The target is regulatory protein RecX from Proteinivorax, possibly a single domain of it.

Target sequence: MKKAIGKALRYLSYRARTELELKNYLDKKGVPQRDIEEIISELKNYGYINDDEYATQFINYQAFTKLKGPQKIKFELTKRGISRETMDSVFESLEIDFLEIAKKVTVKKKSTKTAQQLYGHLIRRGFYHNHAMYAIKALEKEEG

Starting binder sequence: QSFVSPAEMAETLFRLGLLIARLAGQTKNPDKLRRVAEKRAQLIRARDAGDIPGMRRGVQQLADILEEDDDDDD

Folding the sequences together gives this model.
């Protein structure tokens, strides 16, 4: 048990982790399932694993620093084991204006891309169709 | 990952290190107790200096101590 807890705490020292990431790590290290469940329960009680907090920090960073759209953000959170319920709750709470974020992306790219290229770029960044159309239309209005 | 601010990372590392030190300090082995106290003091100094890599090293060193067997069985 102390060796398994030590492995868990060392793993957390490198970066924030989701509950699923820690479970998978301990499983790969050969920790018995009952010990994994006990470790997870303890670390959640101490606040060292909190998927709501993880999702909140991740979404804010991806949206405001990396200027990513919600489809890509949700895909990455799903891969990391964040539940649909958790991510829906956090997105609702944060009320991020992805229309405006998409506009910021088009402003940064307008000198190097056509409208068709901007649309494709926004879709690849994870913006929905309506975000991309809004951003391109807003840009054309300012130029025209 | 850089989506956590340096201040949030430092707080997390400090809390982790203190937790590990408490768990590792649950021993009667005097050498282990001395090394836990030494590494805990080093962790505090790294936190005060804003030294994130030093804090991470301190957490890992405390985890090494925690993973040691306390003594030979009686």
């Amino acid at each position: 048990m102390k060796k398994a807890i030590g492995k868990a705490l060392r793993y957390l020292s490198y970066r924030a982790r989701t509950e699923l990431e820690l479970k998978n790590y301990l499983d790969k290290k050969g920790v018995p399932q009952r010990d994994i469940e006990e470790i997870i329960s303890e670390l959640k009680n101490y606040g060292y694993i909190n998927d709501d907090e993880y999702a909140t920090q991740f979404i804010n960073y991806q949206a405001f620093t990396k200027l990513k759209g919600p489809q890509k953000i949700k895909f990455e959170l799903t891969k990391r084991g964040i539940s649909r319920e958790t991510m829906d709750s956090v997105f609702e709470s944060l009320e991020i204006d992805f229309l405006e974020i998409a506009k910021k992306v088009t402003v940064k790219k307008k000198s190097t891309k056509t409208a068709q290229q901007l649309y494709g770029h926004l879709i690849r960044r994870g913006f929905y169709h309506n975000h991309a159309m809004y951003a391109i239309k807003a840009l054309e209005k300012e130029e025209g | 990952q850089s989506f956590v601010s340096p201040a949030e990372m430092a707080e997390t590392l400090f809390r982790l290190g203190l937790l590990i030190a408490r768990l590792a300090g649950q021993t009667k082995n005097p050498d282990k107790l001395r090394r836990v106290a030494e590494k805990r003091a080093q962790l505090i100094r790294a936190r005060d200096a804003g030294d994130i890599p030093g804090m991470r090293r301190g957490v890992q060193q405390l985890a090494d101590i925690l993973e040691e067997d306390d003594d030979d069985d009686d």

All structures and binding changes here are computed predictions, not measurements.

## Mutant 1

With Glu8Ala and Thr12Phe built into the starting binder, the target is predicted to find it a tighter partner. Both replacements lie in helix 1. Ala8 gives up a hydrogen bond to target Gln57, while Phe12 settles against target Leu12 and Tyr48, where threonine had no stable contact. The new hydrophobic packing plausibly outweighs the lost bond, though the replacements are not tested separately. This mutant becomes the reference.

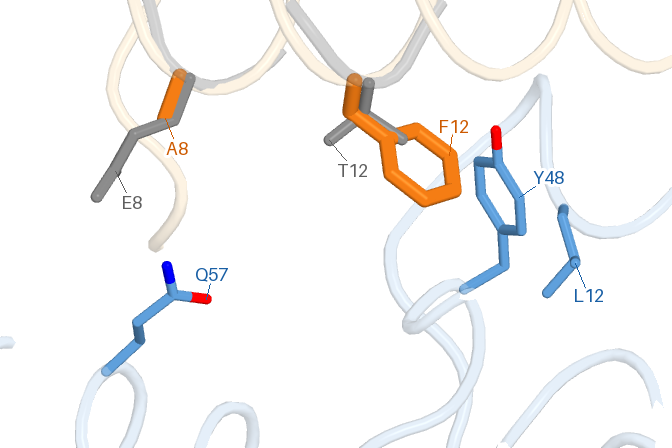
Thr12Phe and Glu8Ala near target Leu12, Tyr48 and Gln57, with old side chains gray, new ones orange and target residues blue. Each close-up shows one of several predicted models, with close polar atoms joined by dashes; a bond that most other predictions lack is treated as absent in the text.

## Mutant 2

Next come Phe12Leu, Arg15Tyr and Glu67Tyr. Predicted call: greatly reduced binding. In the reference, Phe12 and Arg15 both lean on target Tyr48, Arg15 hydrogen-bonds to the backbone of target Tyr46, and Glu67 in helix 3 forms salt bridges with target Lys7 and Arg10. The mutant cannot be placed reliably on the target, so its contacts cannot explain the drop. The reference stays.

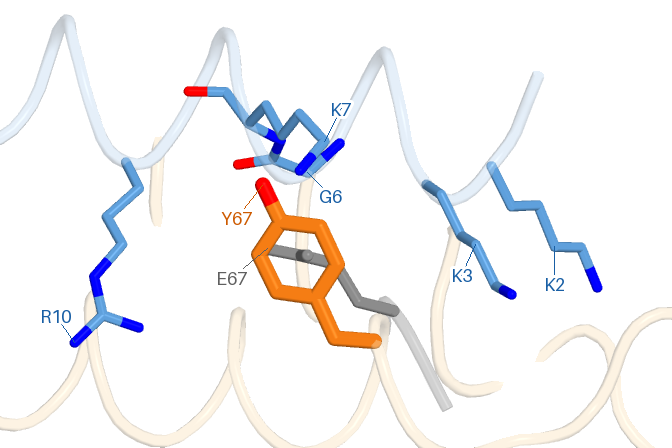
Glu67Tyr with target Lys3, Gly6, Lys7 and Arg10.

## Mutant 3

Leu13Gln with Asp73Tyr is likely a wash for predicted binding. In helix 1, Gln13 trades leucine's packing against target Ser13 for a hydrogen bond to that residue's backbone. Binder Arg56 and Val59 lose their hold on the same serine, while binder Met9 reaches target Arg15, so gains and losses may cancel. Position 73, in the tail, makes no lasting contact either way. Neither replacement is kept.

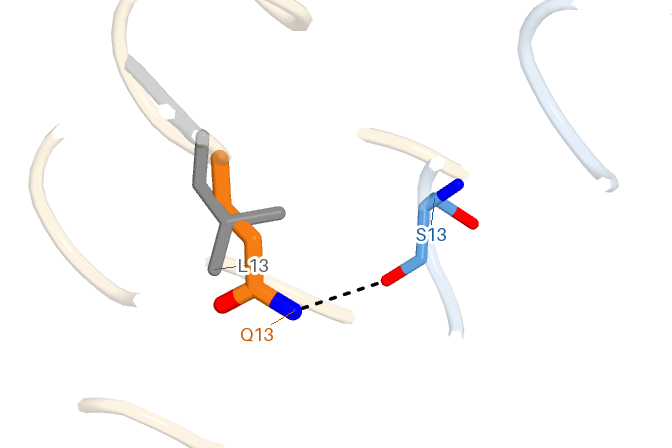
Leu13Gln beside target Ser13.

## Mutant 4

For the Ser2Tyr, Leu19His mutant, the computed verdict is inconsequential. His19 in helix 1 preserves leucine's packing on target Leu9 and Tyr48, adds target Tyr46 and hydrogen-bonds to Tyr48. However, Tyr2 in the N-terminal loop loses serine's faint contact with target Tyr61, and binder Gln60 and Glu67 shed some contacts. Position 19 seems to tolerate a polar ring, but the reference is unchanged.

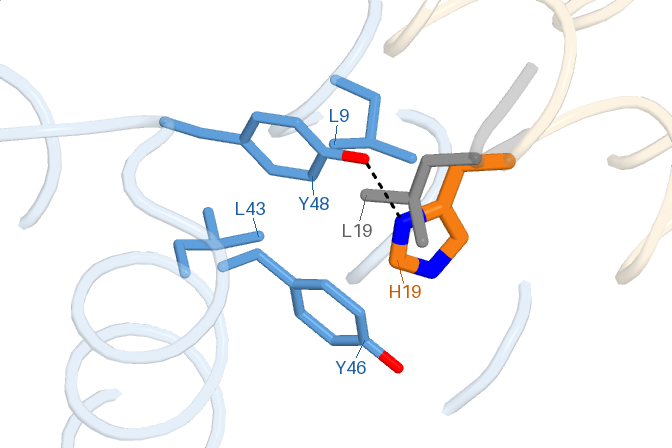
Leu19His among target Leu9, Leu43, Tyr46 and Tyr48.

## Mutant 5

If Met9Phe and Val59Ile are introduced, the target is expected to hold the binder more tightly. Met9 in helix 1 had no persistent contact, whereas Phe9 lies against target Ser13, Tyr14 and Arg15. A flat, rigid ring may cover this stretch better than a flexible chain. Ile59 in helix 3 touches target Ser13 as valine did, and binder Ser2 now packs against target Tyr61. Both replacements enter the reference.

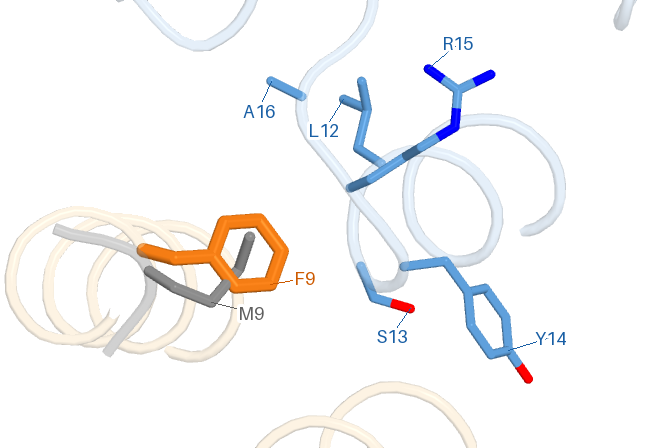
Met9Phe alongside target Ser13, Tyr14 and Arg15.

## Mutant 6

The next pair is Ser2Asp and Phe3Lys, in the N-terminal loop. Predicted call: much weaker binding. Phe3 nestles among target Tyr54, Gln57, Phe58 and Tyr61. Lys3 retains only Phe58 and brings a positive charge close to target Arg80. Asp2 loses serine's hydrogen bond to target Tyr61 and only grazes it. Charged side chains appear ill suited to this largely aromatic patch. The reference stands.

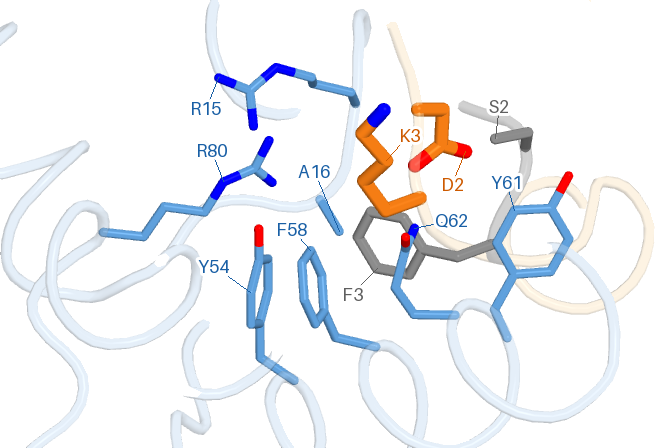
Phe3Lys and Ser2Asp near target Tyr54, Phe58, Tyr61 and Arg80.

## Mutant 7

Gln1Asp with Glu67Met is likely a setback for modelled binding. Asp1 finds a salt bridge with target Arg80 but gives up glutamine's packing on target Arg15 and hydrogen bond to the backbone of target Ala16. Met67 lies along target Lys3, Gly6 and Lys7, yet cannot pair with target Arg10 as glutamate did. The new contacts apparently do not repay the old ones, and both replacements are dropped.

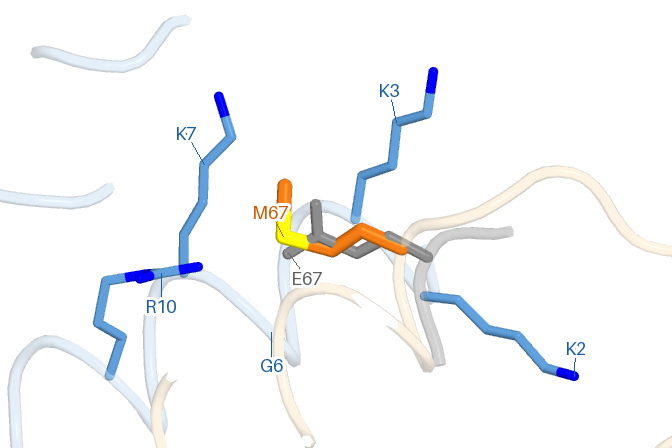
Glu67Met facing target Lys3, Gly6, Lys7 and Arg10.

## Mutant 8

The computed verdict on Gln1Asp with Phe9Met is detrimental. This time Asp1 has no settled partner, so its earlier salt bridge looks unreliable. Met9 merely brushes target Ala16, leaving the target's Ser13 to Arg15 stretch without its covering ring. Binder Ser2 and Arg56 also slip off target Tyr61 and Tyr14, respectively. Either replacement could be responsible, and the reference remains.

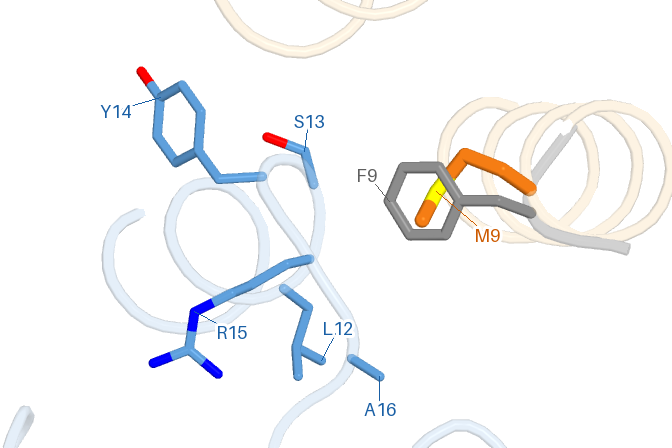
Phe9Met near target Ser13, Tyr14, Arg15 and Ala16.

## Mutant 9

Given Phe12Ile and Glu67Gln, the binder is predicted to be a far looser partner. Ile12 is hydrophobic but makes no sustained contact, suggesting that reaching target Leu12 and Tyr48 takes a longer, broader side chain. Gln67 still touches target Lys3 and hydrogen-bonds to its backbone, but lacks the charge for a salt bridge with target Arg10. Neither is carried forward.

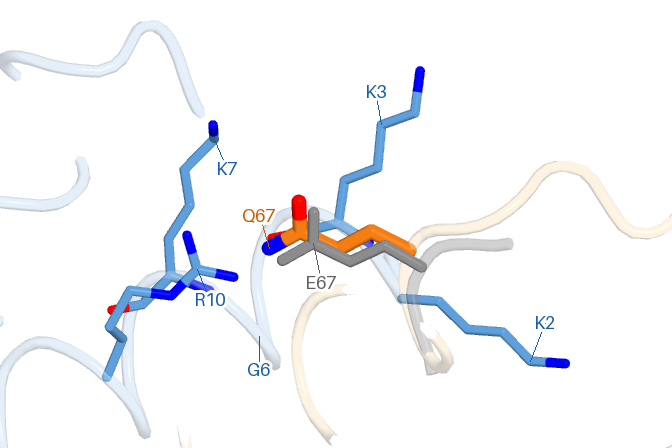
Glu67Gln near target Lys3, Lys7 and Arg10.

## Mutant 10

Arg15Asp and Leu66Met come next. Predicted call: essentially no change in binding. Asp15 loses arginine's packing against target Tyr48, but the hydrogen bond from the binder's backbone to that tyrosine survives, which may be why a charge reversal is tolerated. Met66 in helix 3 covers target Lys2 and Ile5 just as leucine did. The reference is retained.

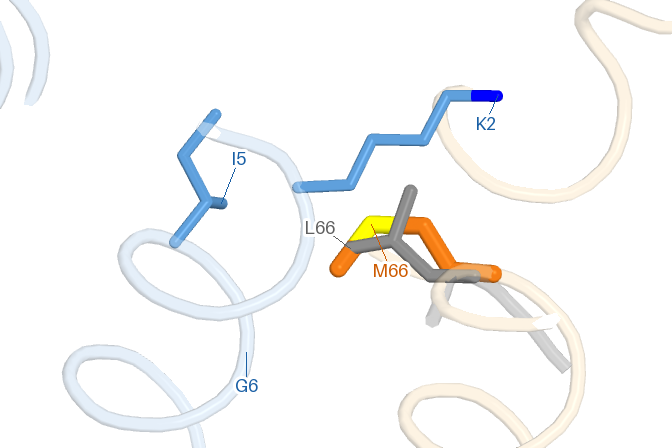
Leu66Met against target Lys2, Ile5 and Gly6.

## Mutant 11

Arg15Val with Glu67Thr is likely a step back in predicted binding. Val15 touches target Tyr48 but lacks the backbone hydrogen bond that arginine and aspartate both allowed. Thr67 keeps contact with target Lys3 and loses the salt bridge to target Arg10, which also loses a hydrogen bond from binder Gln60. These missing polar links could account for the decline. The reference holds.

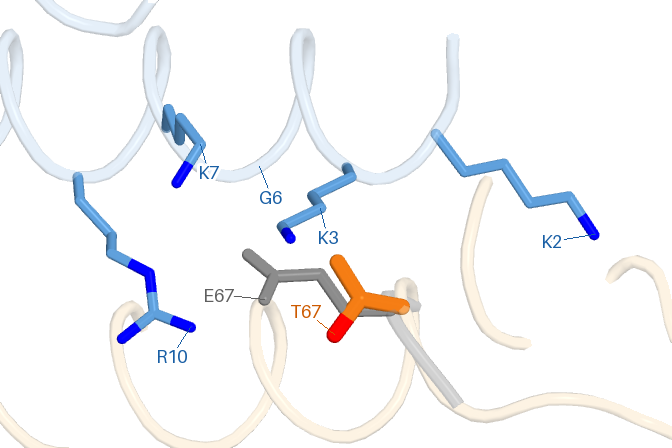
Glu67Thr opposite target Lys3, Lys7 and Arg10.

## Mutant 12

For Gln1Asp with Phe12Thr, the modelled verdict is strongly detrimental. Asp1 only skims target Arg15 and makes no bond to target Ala16. Thr12 again fails to engage target Leu12 and Tyr48. The earlier Gln1Asp mutants, which kept Phe12, lost less, so removing this ring is probably the greater cost. Both replacements are set aside.

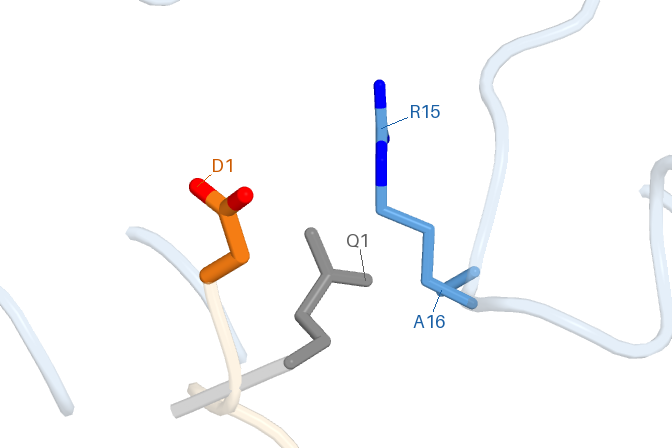
Gln1Asp beside target Arg15 and Ala16.

## Mutant 13

If Gln1Trp and Phe3Tyr go in, the target is expected to find a much looser partner. Trp1 makes only glancing contact with target Tyr14 and Arg15 and loses the hydrogen bond to target Ala16, while binder Ser2 stops packing on target Tyr61. Tyr3 keeps phenylalanine's neighbors, target Tyr54, Gln57, Phe58 and Tyr61. Burying its hydroxyl might be costly, but the contacts do not clearly explain so large a drop. The reference stays.

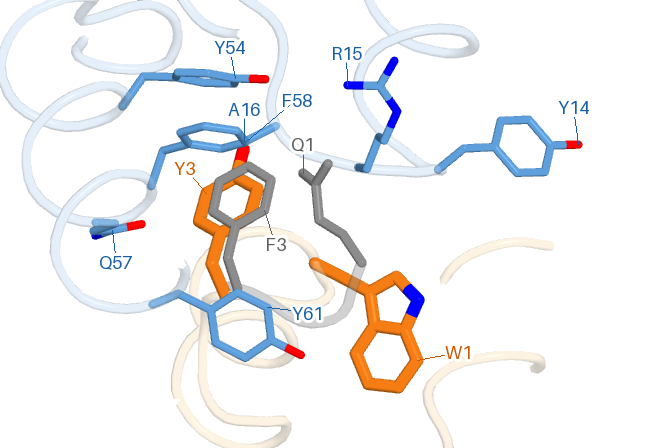
Phe3Tyr and Gln1Trp with target Tyr14, Arg15, Tyr54, Gln57, Phe58 and Tyr61.

## Mutant 14

This mutant combines Ile20Ala, Val36Ile and Leu66Tyr. Predicted call: enhanced binding. Ala20 in helix 1 largely withdraws from target Leu9, which binder Ile59 now reaches. Tyr66 rests on target Lys2 and Ile5 like leucine before it, perhaps offering a broader surface. Position 36 in helix 2 has no regular target contact before or after. Binder Gln60 shifts from target Arg10 and Ser13 to Tyr14. The contacts single out no cause, and all three replacements join the reference.

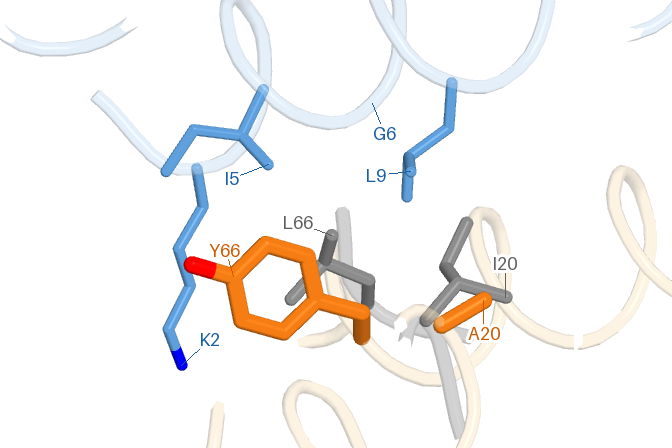
Leu66Tyr and Ile20Ala with target Lys2, Ile5, Gly6 and Leu9.

## Mutant 15

Together, Gln1Asp, Phe9Met and Glu67Met are likely a setback for computed binding. Asp1 forms a salt bridge with target Arg15 but loses the hydrogen bond to target Ala16. Met9 keeps target Arg15 and lets go of Tyr14. Met67 adds contact with target Gly6 while forfeiting the salt bridge to Arg10, and binder Ser2 detaches from target Tyr61. A new charge pair again seems insufficient compensation, and the reference is unchanged.

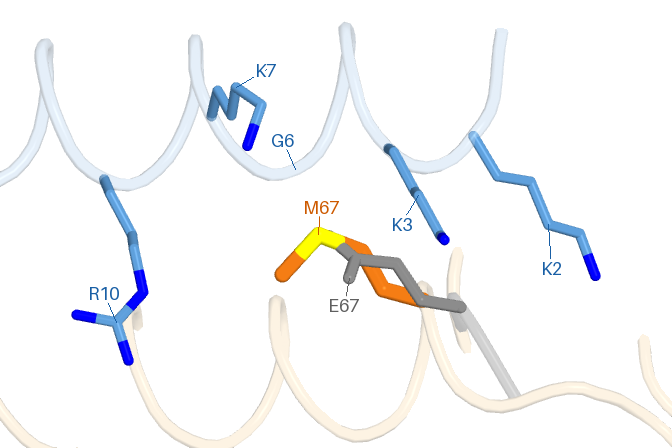
Glu67Met alongside target Lys3, Gly6 and Arg10.

## Mutant 16

The predicted verdict on Phe9Met, Phe12Thr and Ala20Leu is severely detrimental. Met9 scarcely reaches target Ser13 and Arg15, and Thr12 leaves target Leu12 and Tyr48. Leu20 restores packing on target Leu9, but binder Leu16 loses its own contact there. Added bulk at position 20 apparently cannot make up for removing both rings from helix 1. None is kept.

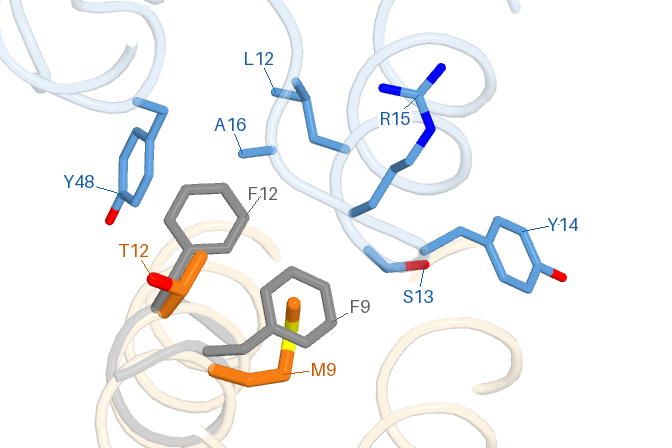
Phe9Met and Phe12Thr near target Leu12, Ser13, Tyr14, Arg15 and Tyr48.

## Mutant 17

With Val4Leu and Phe9Tyr, the binder is predicted to be a far weaker partner. Leu4 in the N-terminal loop packs against target Gln57, which valine only grazed. Tyr9 exchanges packing on target Tyr14 and Arg15 for hydrogen bonds to the backbone of target Ser13 and Tyr14, and binder Ser2 loses its bond to target Tyr61. The hydroxyl may pull the ring out of place, though Leu4 could share the blame. The reference stands.

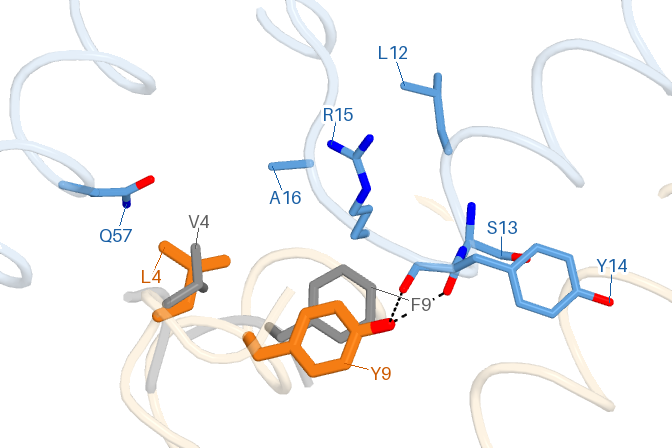
Phe9Tyr and Val4Leu with target Ser13, Tyr14, Arg15 and Gln57.

## The final design

The best design overall is mutant 14, predicted to bind far better than the start and with a confidently modelled interface. It carries Glu8Ala, Met9Phe, Thr12Phe, Ile20Ala, Val36Ile, Val59Ile and Leu66Tyr.

Final sequence: QSFVSPAAFAEFLFRLGLLAARLAGQTKNPDKLRRIAEKRAQLIRARDAGDIPGMRRGIQQLADIYEEDDDDDD

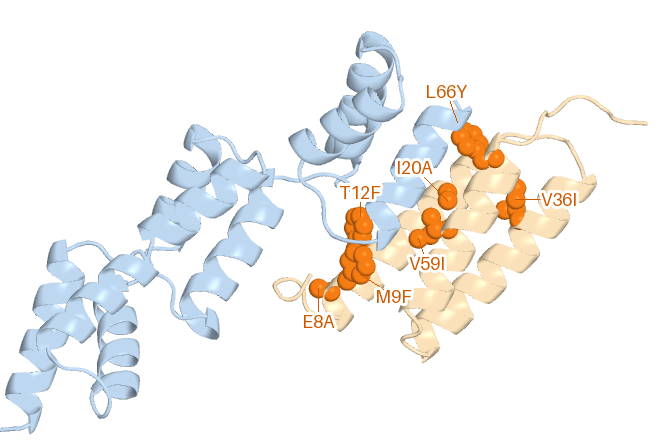
The whole final complex, with the target pale blue, the binder pale orange and side chains that differ from the start as orange spheres.

## What the target wants

The predictions favor phenylalanine at three binder positions: 3 among target Tyr54, Gln57, Phe58 and Tyr61; 9 over target Tyr14 and Arg15; and 12 against target Leu12 and Tyr48. Position 12 has the most consistent evidence, since every mutant with leucine, isoleucine or threonine replacing its ring falls sharply. Binder Leu16, never varied, extends the hydrophobic contact to target Leu9.

Around these rings, the predictions favor binder Gln1 bonding to the backbone of target Ala16, a small polar Ser2 beside target Tyr61, and a backbone hydrogen bond from position 15 to target Tyr48. In helix 3, they favor acidic Glu67 facing target Arg10, alongside the unvaried Asp64, with Ile59 over target Leu9 and Ser13 and a bulky residue such as Tyr66 over target Lys2 and Ile5. Binder positions 13 and 19 appear to tolerate polar side chains.

The predictions argue against aspartate or tryptophan at binder position 1, lysine or tyrosine at 3, methionine or tyrosine at 9, smaller side chains at 12 and neutral ones at 67. Every replacement was tried in combination, so these preferences are inferred from patterns across mutants.